# An antibody Fv against NAD kinase, one side chain at a time

The target is the NAD kinase (nadK) of Syntrophomonas wolfei subsp. wolfei, the enzyme that phosphorylates NAD to NADP. The site is a patch of β-strands and adjoining loops, where charged and amide side chains lie among a few hydrophobic ones.

Target sequence: MKIILVNNRFKENTEKKAQEIAGQLSALNVEVIIDNGLDEPYAGTVDFIMVLGGDGTMLRAARRYGQRAIPVLGVNMGTVGFLSNIEINELAEYLPLILREEYSLEARMMLEVAVFQQQSLLTRVFCLNELLLRSNSPRMLSFALEISGQKLEPYRGDGLIVSTTTGSTAYSLSAGGPIADPQLDAFIVTPVASHIINKRPLVVSPEREISLHLLEEREAIIGIDGQIKMDFGAENRVLIKRAPHPLLMVNLKAKPFFTSIDRSLQRQ

Starting Fv: VH: QVQLVESGGGVVQPGRSLRLSCTASGFTFSSFNVHWVRQAPGKGLEWVAAITYEGSNTYYAESVKGRFTISRDNSKNILFLQMDSLRLEDTAVYYCAKDRKYYNHAFYGMDVWGQGTLVTFSS VL: DIQMTQSPSSVSASVGDRVTITCRASQGIHAWLNWYQQKPGKAPKLLIYAAKFRQSGVPSRFSGSGSGSDFTLTISSLQPEDFATYYCQQSNNRPLTFGGGTKVEHK

A model of the two together, with the target as the first chain:
Amino acid sequence: MKIILVNNRFKENTEKKAQEIAGQLSALNVEVIIDNGLDEPYAGTVDFIMVLGGDGTMLRAARRYGQRAIPVLGVNMGTVGFLSNIEINELAEYLPLILREEYSLEARMMLEVAVFQQQSLLTRVFCLNELLLRSNSPRMLSFALEISGQKLEPYRGDGLIVSTTTGSTAYSLSAGGPIADPQLDAFIVTPVASHIINKRPLVVSPEREISLHLLEEREAIIGIDGQIKMDFGAENRVLIKRAPHPLLMVNLKAKPFFTSIDRSLQRQ
Amino acid sequence: QVQLVESGGGVVQPGRSLRLSCTASGFTFSSFNVHWVRQAPGKGLEWVAAITYEGSNTYYAESVKGRFTISRDNSKNILFLQMDSLRLEDTAVYYCAKDRKYYNHAFYGMDVWGQGTLVTFSS
Amino acid sequence: DIQMTQSPSSVSASVGDRVTITCRASQGIHAWLNWYQQKPGKAPKLLIYAAKFRQSGVPSRFSGSGSGSDFTLTISSLQPEDFATYYCQQSNNRPLTFGGGTKVEHK
């Protein structure tokens, strides 16, 4: 059995814990690959991914490995978020179930984001929470939103968020979007400081294609999961679709989404 | 230099067929939606047809639906308009035009036009 | 189909005049309205897209405004090269439709 341990190198406690867990797994004849964010993602075949840390570390793991259909377990090491399943002090209790593959999986929709410069594909990335288009200057953006070839009234404001249901509790929520059940597949399209009075958040079928482009020259950026940033200008276009594969989240311990909402939001 | 050049216009008899071509150069033709627009002598502009950048969707004005067929060959950078069952009211200069935004399935404006090719009728 | 009604059909004006052309859609088209200029014997040229944004290379004396059903093209100080016919065109719905045109001619 081969496992990837994902941690954040810049959090000293997580690096030490990752080495301790790797030693325990090696003693059980489990091959362990440590991904601390420094190197390229491990390309070889693996059976399981264990994420040691908070929601931010999970987001990186989802972008790196989420399209590979590998079970991913979130192990909380401090502040309780939305994406962890067990606590670090519970790992020893659940380790036998992990090794015997005695757990259920919850699928979480991801976004596929393609950014073009003129006619050329510039980059393709995957994300778990959201794409943000925002102004990078004091001036508002004017931009076009197209949903499966249907043009909406042009937007004017600070930007737009295209979120998954998992991302509904992240930036989309702060911008006025709804909290969504993460078991639903949908896009949530939330305007950021819209100048157009009747622009409301939209909930959109996951089968739709969403595209964005600027209607005039402005300094803008594309943000991915709050962790990747790219310049975006009038020569660019972004296309957003449901990713080919969902993130497969491991469920070992019941964690009721709705009864935990207030605790999780307050601790962020 | 971004350029569109129409050809295939001429003098025909009513009820006959004619095929127009539009050759594109100086840009990535396969990235853009393209249109046919016509203008009768002394009259205004009339949109005729459009085709998406990959060729999967075609759209027509009601006045030409069922008689005209738009198509494209992205390997040769050519747009076509097959005009069947021609009528006297089809007399016009026919322009091809490029949509301004790449890799879209909607239309945002025609930013590059050819110089046009004339279709007329003999009695 | 969306009918586009331009007015006036013609304007007599002098160099330096402010010229205003209006366009009305038969139903709401949001801001998806384009303006074109056409000189005799020439192909049309895109001036304004999405109601108010100037195409690259278009002088700042051309401006567009409006949304919904009522739109305006303004030439703030007419130049000799601006004597031409102007067309509005909606791109909100297929089929795309043009207005009847407005000829701006020397007084």
């Amino acid at each position: 059995m081969k496992i990837i341990l994902v941690n954040n190198r810049f959090k000293e406690n997580t690096e030490k814990k990752a080495q301790e867990i790797a030693g325990q797994l090696s003693a059980l004849n489990v091959e362990v690959i440590i991904d601390n964010g420094l190197d390229e993602p491990y390309a070889g075949t693996v059976d399981f991914i264990m994420v040691l840390g908070g929601d931010g570390t999970m987001l990186r793991a989802a972008r790196r490995y989420g399209q590979r259909a590998i079970p991913v377990l979130g192990v909380n090491m401090g502040t309780v978020g939305f994406l962890s399943n067990i606590e670090i002090n519970e790992l020893a209790e659940y380790l036998p179930l992990i090794l015997r593959e005695e757990y259920s999986l919850e699928a979480r929709m991801m976004l596929e984001v393609a950014v073009f410069q003129q006619q050329s594909l510039l980059t393709r990335v995957f994300c778990l929470n959201e794409l943000l288009l925002r102004s990078n200057s004091p001036r508002m953006l004017s931009f076009a939103l197209e949903i499966s070839g249907q043009k909406l009234e042009p937007y004017r404001g600070d930007g737009l968020i295209v979120s998954t249901t998992t991302g509904s509790t992240a930036y989309s929520l702060s911008a006025g979007g709804p909290i969504a059940d993460p078991q639903l597949d949908a896009f949530i399209v939330t305007p950021v400081a819209s100048h157009i009075i009747n622009k409301r958040p939209l909930v959109v079928s996951p089968e739709r294609e969403i595209s964005l482009h600027l209607l005039e020259e402005r300094e803008a950026i594309i943000g991915i999961d709050g962790q990747i940033k790219m310049d975006f200008g009038a020569e660019n276009r972004v296309l957003i679709k449901r990713a080919p594969h969902p993130l497969l989240m491991v469920n070992l311990k019941a964690k009721p989404f709705f009864t935990s909402i207030d605790r999780s939001l307050q601790r962020q | 230099q971004v350029q569109l050049v129409e050809s295939g216009g001429g003098v025909v008899q009513p009820g006959r067929s004619l095929r127009l071509s539009c050759t594109a150069s100086g840009f990535t033709f396969s990235s853009f939606n393209v249109h046919w627009v016509r203008q009768a002598p002394g009259k205004g502009l009339e949109w005729v047809a459009a085709i998406t950048y990959e060729g999967s969707n075609t759209y027509y004005a009601e006045s030409v639906k069922g008689r005209f067929t738009i198509s494209r060959d992205n390997s040769k950078n050519i747009l076509f308009l097959q005009m069947d069952s021609l009528r006297l009211e089809d007399t016009a200069v026919y322009y091809c035009a490029k949509d301004r935004k790449y890799y879209n399935h909607a239309f945002y404006g025609m930013d590059v036009w050819g110089q046009g090719t004339l279709v007329t009728f003999s009695s | 189909d969306i009918q586009m009604t331009q007015s006036p059909s013609s304007v007599s004006a002098s160099v330096g005049d402010r010229v205003t052309i209006t366009c009305r859609a038969s139903q709401g088209i949001h801001a998806w309205l384009n303006w074109y200029q056409q000189k005799p014997g020439k192909a049309p040229k895109l001036l304004i897209y999405a109601a108010k944004f100037r195409q690259s290379g278009v002088p700042s004396r051309f401006s567009g405004s409006g949304s919904g059903s009522d739109f305006t093209l303004t030439i703030s100080s007419l130049q000799p090269e601006d004597f031409a016919t102007y067309y509005c065109q909606q791109s909100n719905n297929r089929p795309l439709t043009f207005g009847g045109g407005t000829k701006v001619e020397h007084k």

Every structure here, and every effect on binding, comes from computation and has not been measured. Numbering runs sequentially along each chain and follows no antibody scheme. Binder residues are marked VH or VL, and each mutant is compared with the working design, the best one so far.

In the starting model, CDR-H3 spans the site from target Gln118 and Gln119, past Arg237 and Glu146, to Lys151. CDR-H1 also leans on target Gln119. CDR-L1 follows the target loop from Lys151 to Pro154, and CDR-L2 covers target Leu215.

## The VH loops and the VL framework

Once tyrosine is put in place of VH Phe32 and threonine in place of VH Ala106, the predicted interaction with the target is severely undermined. In the working design, VH Phe32 rests against target Gln119, and the methyl group of VH Ala106 sits against target Glu146 and Lys151. The mutant has no reliable placement, so there are no new contacts to read. A β-branched threonine could crowd its neighbours, but the extra hydroxyl on the ring could equally be responsible.

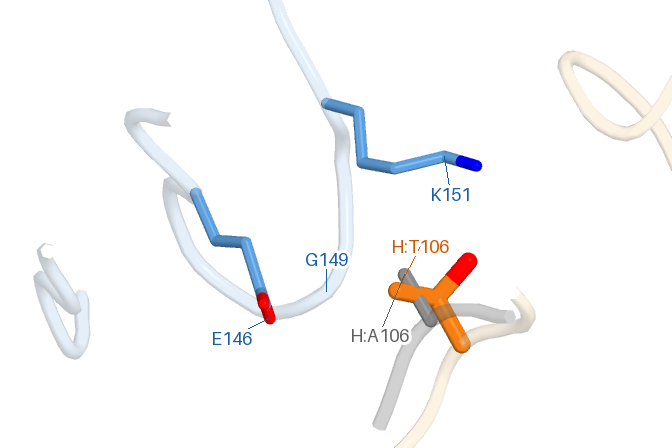
Threonine in place of VH Ala106, with the old side chain in gray, the new one in orange, and target Glu146, Gly149 and Lys151 in blue. In every panel, a dashed line is a polar contact in that particular model; the description keeps to bonds found in a majority of the models.

The computed binding outcome for tyrosine in place of VH Phe32 together with glycine in place of VL Tyr49 is a large loss. VL Tyr49 is a framework residue that lies against target Leu215 and hydrogen-bonds to its backbone, and glycine has no side chain to do either job. Again the complex is too uncertain to inspect. Both mutants share the tyrosine at VH 32, which makes it suspect, but neither tests it alone.

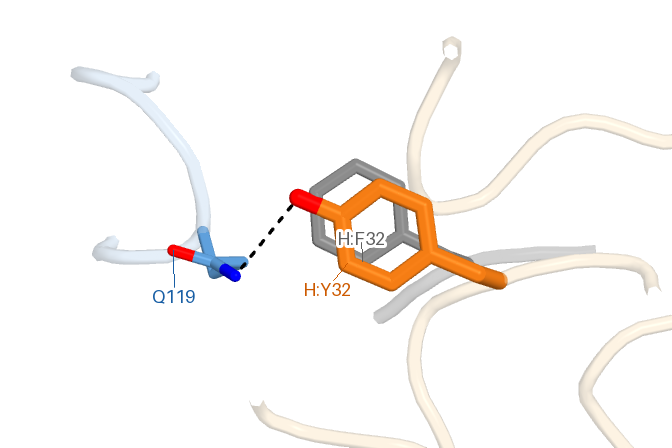
Tyrosine in place of VH Phe32, shown with target Gln119.

## CDR-L1 beside target Pro154

If you put asparagine in place of VL Ala31, predicted binding goes down sharply. The alanine touches the ring of target Pro154, whereas the asparagine mutant finds no convincing position on the target. An amide may simply need more room than this spot offers.

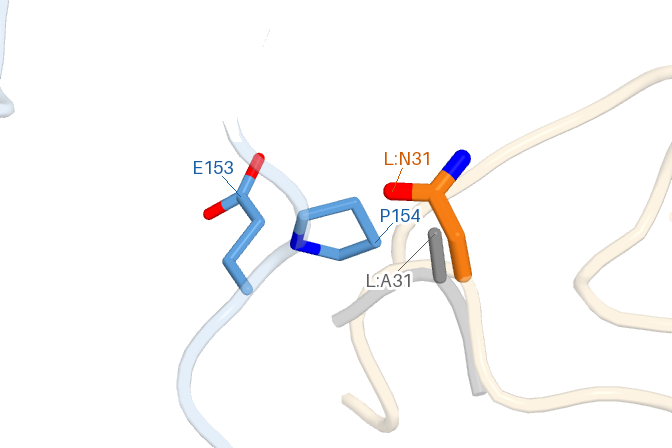
Asparagine in place of VL Ala31, shown with target Glu153 and Pro154.

With histidine in place of VL Ala31, the modelled interaction is also badly weakened. An imidazole replaces the methyl group that met target Pro154, and no trustworthy pose emerges. This fits a limit on size, although I can only infer the crowding. The starting Fv remains the working design.

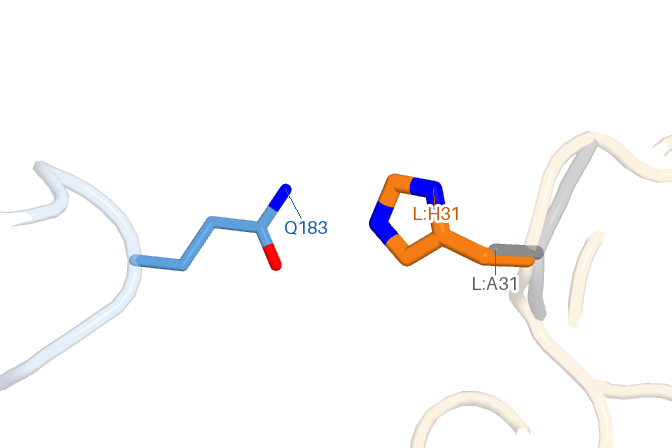
Histidine in place of VL Ala31, with the old binder laid onto the new pose and target Gln183 drawn.

## CDR-H3 and CDR-L1 across the site

For aspartate in place of VH Tyr103, the predicted outcome against the working design is a heavy loss. The tyrosine lies against target Phe116, Gln119 and Arg237. Its hydroxyl bonds to the backbone of target Gln119, and its own backbone bonds to target Arg237. Aspartate might seem a good partner for that arginine, but the mutant cannot be placed with confidence. Presumably a short carboxylate cannot replace the reach and surface of the ring.

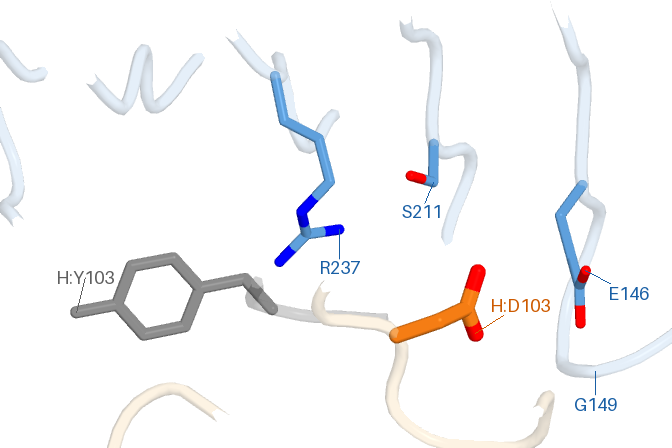
Aspartate in place of VH Tyr103, with the old binder superposed on the new pose and target Glu146, Gly149, Ser211 and Arg237 drawn.

If you put serine in place of VL Ala31, predicted binding goes up. Serine keeps the contact with target Pro154 and adds hydrogen bonds to target Glu153 through both its side chain and its backbone. Elsewhere, VH Tyr102 loses its packing against target Arg237. Asparagine and histidine can form hydrogen bonds too, so serine's likely advantage is that it offers a donor while staying nearly as small as alanine. This mutant becomes the working design.

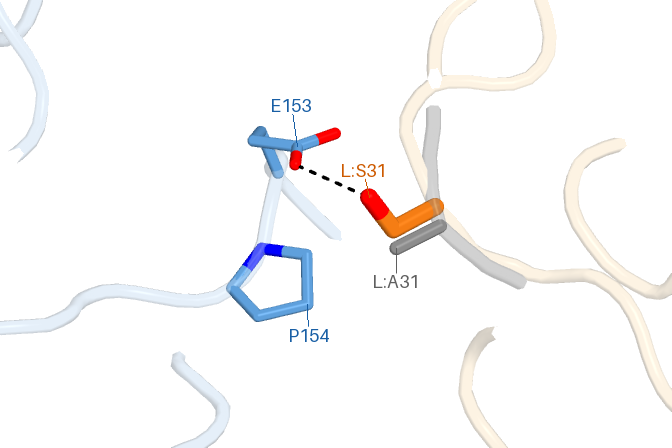
Serine in place of VL Ala31, shown with target Glu153 and Pro154.

Once phenylalanine stands in place of VL Trp32, the computed interaction is strongly undermined. In the working design, the indole nestles among target Ala144, Lys151, Pro154 and Leu215 and hydrogen-bonds to the backbone of target Leu152. Phenylalanine is smaller and has no ring NH. The mutant gives no dependable structure, but the result suggests that an aromatic ring alone is not enough here.

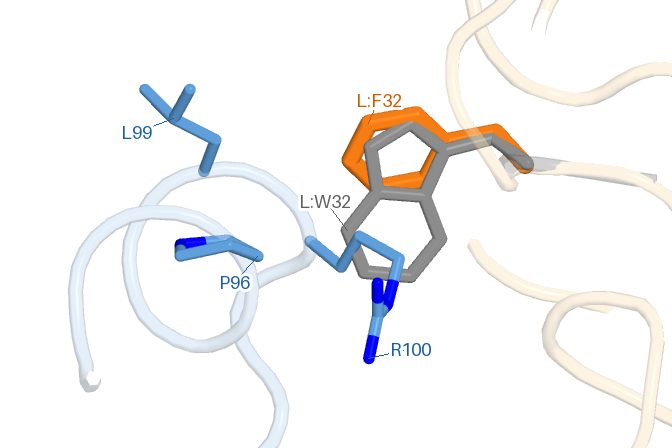
Phenylalanine in place of VL Trp32, with the old binder overlaid on the new pose and target Pro96, Leu99 and Arg100 drawn.

The predicted binding outcome for alanine in place of VH Asn104 is a large gain. The asparagine hydrogen-bonds to target Glu146 and Arg237 and lies against the arginine, while alanine only grazes them. Its neighbours, however, engage more closely: VH Lys101 and Tyr102 now press against target Arg237, and VH Tyr102 bonds to that residue's backbone.

My reading is that the smaller side chain lets CDR-H3 settle better. An amide must also shed water to enter an interface, and its hydrogen bonds may not repay that cost. The alanine is carried forward alongside VL Ser31.

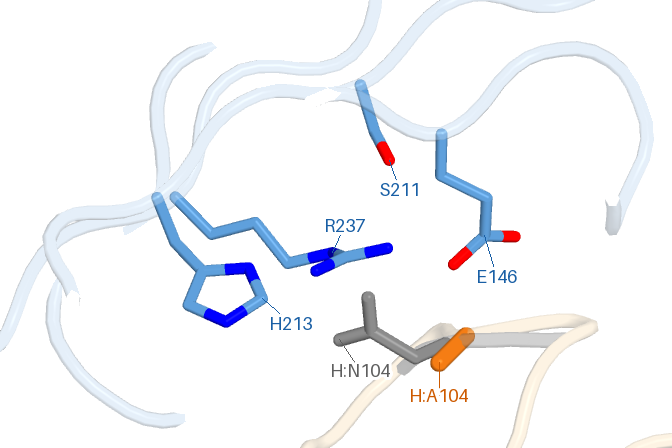
Alanine in place of VH Asn104, shown with target Glu146, Ser211, His213 and Arg237.

If you put lysine in place of VL Ser31 and glutamate in place of VL Trp32, expected binding drops steeply. The pair removes both the hydroxyl that bonds to target Glu153 and the indole that lies against target Ala144, Lys151 and Pro154. On paper the new charges complement target Glu153 and Lys151, but no credible complex forms in the model. Earlier mutants show that both positions are sensitive, so I cannot assign the loss to one.

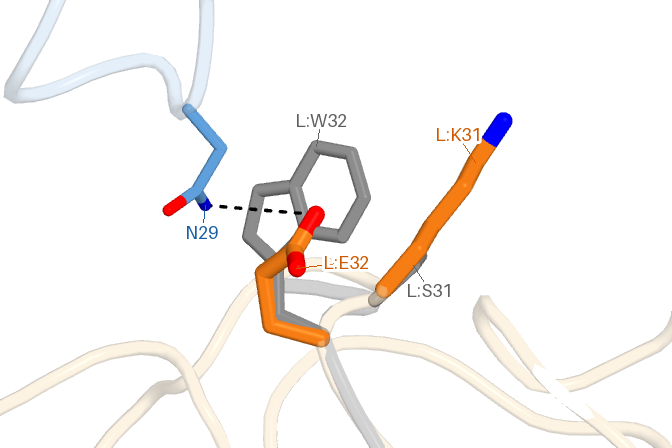
Lysine in place of VL Ser31 and glutamate in place of VL Trp32, with the old binder laid onto the new pose and target Asn29 drawn.

## Around target Glu153 and Arg237

With arginine in place of VL His30, the predicted interaction is preserved much as in the working design. Histidine touches target Glu153. Arginine keeps that contact, extends to target Leu152 and hydrogen-bonds to the backbone of target Lys151.

Meanwhile, VH Ala106 loses its backbone bond to target Glu146 and its contact with Gly149, VL Ala50 draws away from target Leu215, and VH Lys101 comes close to the like charge of target Arg237. These changes may cancel, and the working design stays as it is.

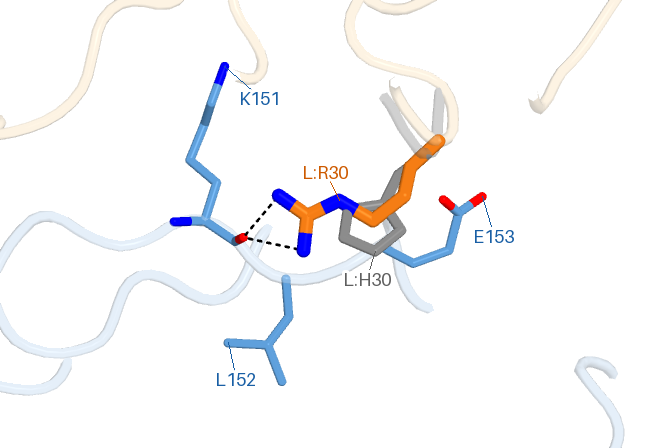
Arginine in place of VL His30, shown with target Lys151, Leu152 and Glu153.

The computed outcome for phenylalanine in place of VH Tyr103 with lysine in place of VL His30 is a wash. Phenylalanine still lies against target Phe116 and Gln119, although the hydrogen bonds from this position to target Gln119 and Arg237 are gone. The lysine touches target Leu152 as well as Glu153. VH Tyr102 and VL Ser31 give up backbone hydrogen bonds, and VH Lys101 again approaches target Arg237.

Set beside the aspartate mutant, this suggests that the ring at VH 103 matters more than its hydroxyl, though the lysine could be masking a cost. Neither substitution is kept.

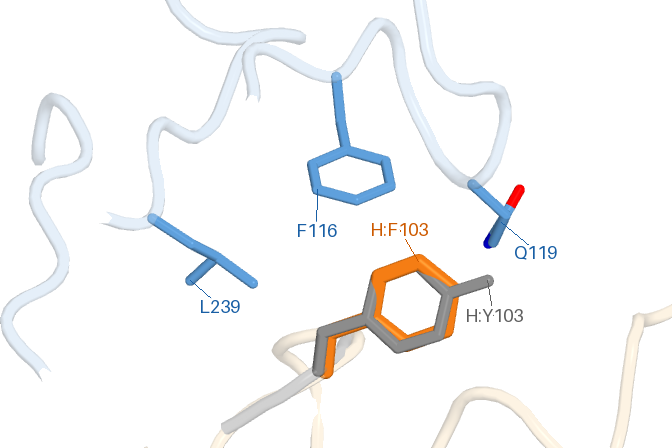
Phenylalanine in place of VH Tyr103, shown with target Phe116, Gln119 and Leu239.

If you put isoleucine in place of VH Lys101 and arginine in place of VL His30, modelled binding goes up. Isoleucine meets target His213 and Arg237 as the lysine does, but brings no positive charge. VL Arg30 again bonds to the backbone of target Lys151 and lies along Leu152 and Glu153, while VL Trp32 trades contact with target Ala144 for Leu152.

Since the arginine alone makes little difference on the same background, the gain points to the isoleucine, by itself or in combination. It probably keeps the packing while avoiding repulsion from target Arg237. Both substitutions enter the working design.

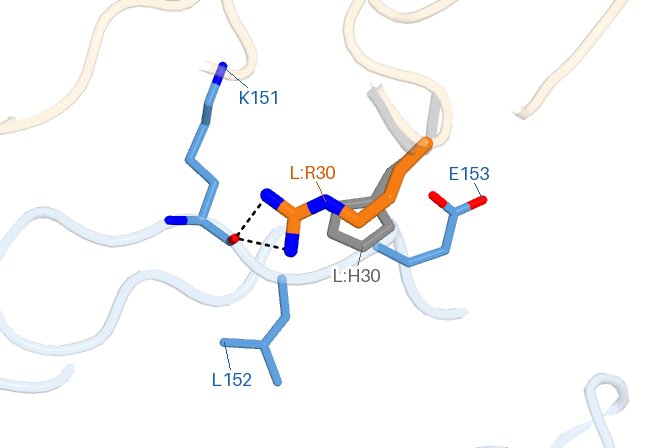
Arginine in place of VL His30 in the double mutant, shown with target Lys151, Leu152 and Glu153.

## CDR-L2 over target Leu215

Once tyrosine is in place of VL Phe53, the predicted interaction is essentially unchanged. The ring still covers target Ser142, Leu215 and Glu216, and the new hydroxyl bonds to that serine. Contacts also appear elsewhere, including a hydrogen bond from VL Arg94 to the backbone of target Gly149. The contacts do not explain why this brings no benefit. The working design keeps phenylalanine.

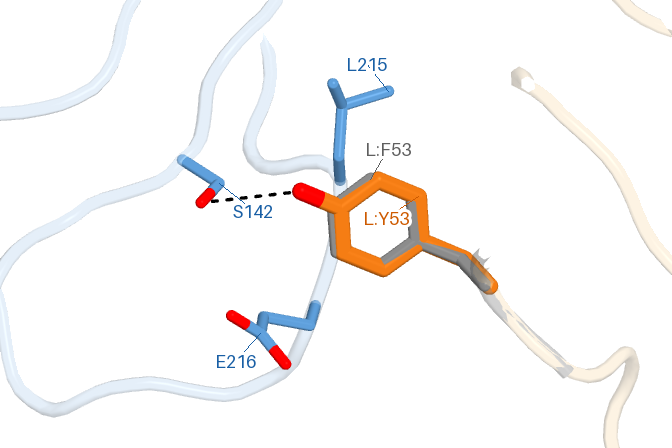
Tyrosine in place of VL Phe53, shown with target Ser142, Leu215 and Glu216.

For tryptophan in place of VL Ala50, the predicted outcome is a large loss. Alanine scarcely reaches target Leu215, whereas the indole contacts target Ser142, Pro154 and Leu215, and VL Arg30 gains a salt bridge to target Glu153. Across the interface, though, VH Ser31 and Tyr103 let go of target Gln119, and the tyrosine now touches target Leu239. The added bulk may shift the whole Fv at the expense of the VH contacts. The alanine stays.

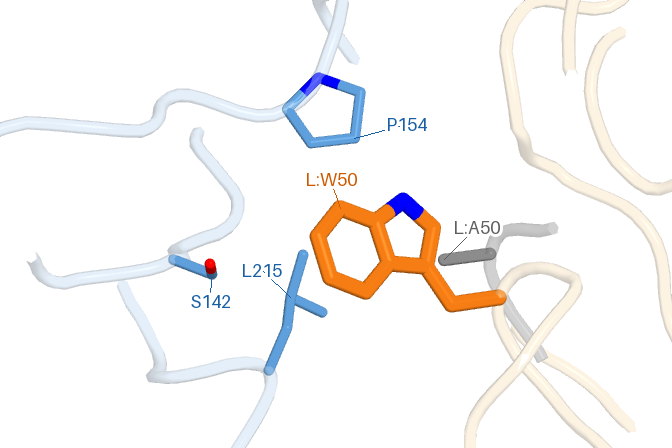
Tryptophan in place of VL Ala50, shown with target Ser142, Pro154 and Leu215.

## The whole interface

The best-ranked design in the series has isoleucine in place of VH Lys101, alanine in place of VH Asn104, arginine in place of VL His30 and serine in place of VL Ala31. Its interface is modelled with confidence, and it is predicted to bind far better than the starting Fv.

Final Fv: VH: QVQLVESGGGVVQPGRSLRLSCTASGFTFSSFNVHWVRQAPGKGLEWVAAITYEGSNTYYAESVKGRFTISRDNSKNILFLQMDSLRLEDTAVYYCAKDRIYYAHAFYGMDVWGQGTLVTFSS VL: DIQMTQSPSSVSASVGDRVTITCRASQGIRSWLNWYQQKPGKAPKLLIYAAKFRQSGVPSRFSGSGSGSDFTLTISSLQPEDFATYYCQQSNNRPLTFGGGTKVEHK

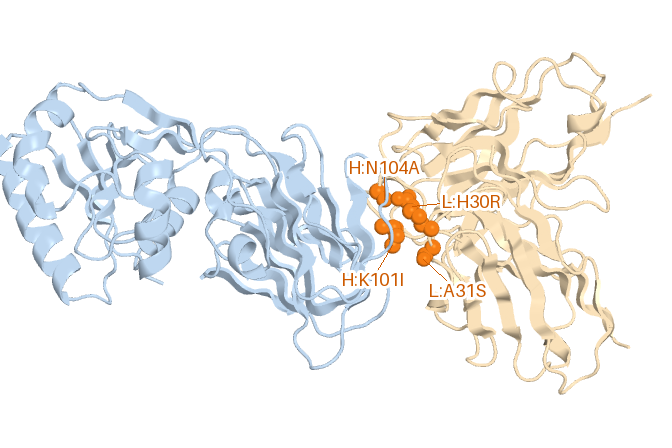
The whole final complex, with the target in pale blue, the binder in pale orange and the side chains that differ from the start as orange spheres.

The predictions favor a binder that lays aromatic side chains on the target's loops and hydrogen-bonds to their backbone. VH Tyr102 and Tyr103 do this around target Phe116, Gln118, Gln119 and Arg237, and VL Trp32 does it along target Lys151 to Pro154. Phenylalanine appears tolerable at VH 103, but VL 32 seems to need the indole. VH Tyr108 and VL Ser91 hold target Lys151, and VL Tyr49 and Phe53 cover target Leu215. Of these last four, only VL 53 is varied alone, and it accepts tyrosine too.

Between the rings, the models prefer small residues: serine at VL 31, within reach of target Glu153, and alanine at VH 104 and VL 50. With arginine at the fairly tolerant VL 30, they prefer an uncharged, hydrophobic side chain at VH 101 beside target Arg237. They argue against adding bulk at the small positions, trading interface aromatics for acids, and judging a substitution by its local contacts without checking the far side of the interface.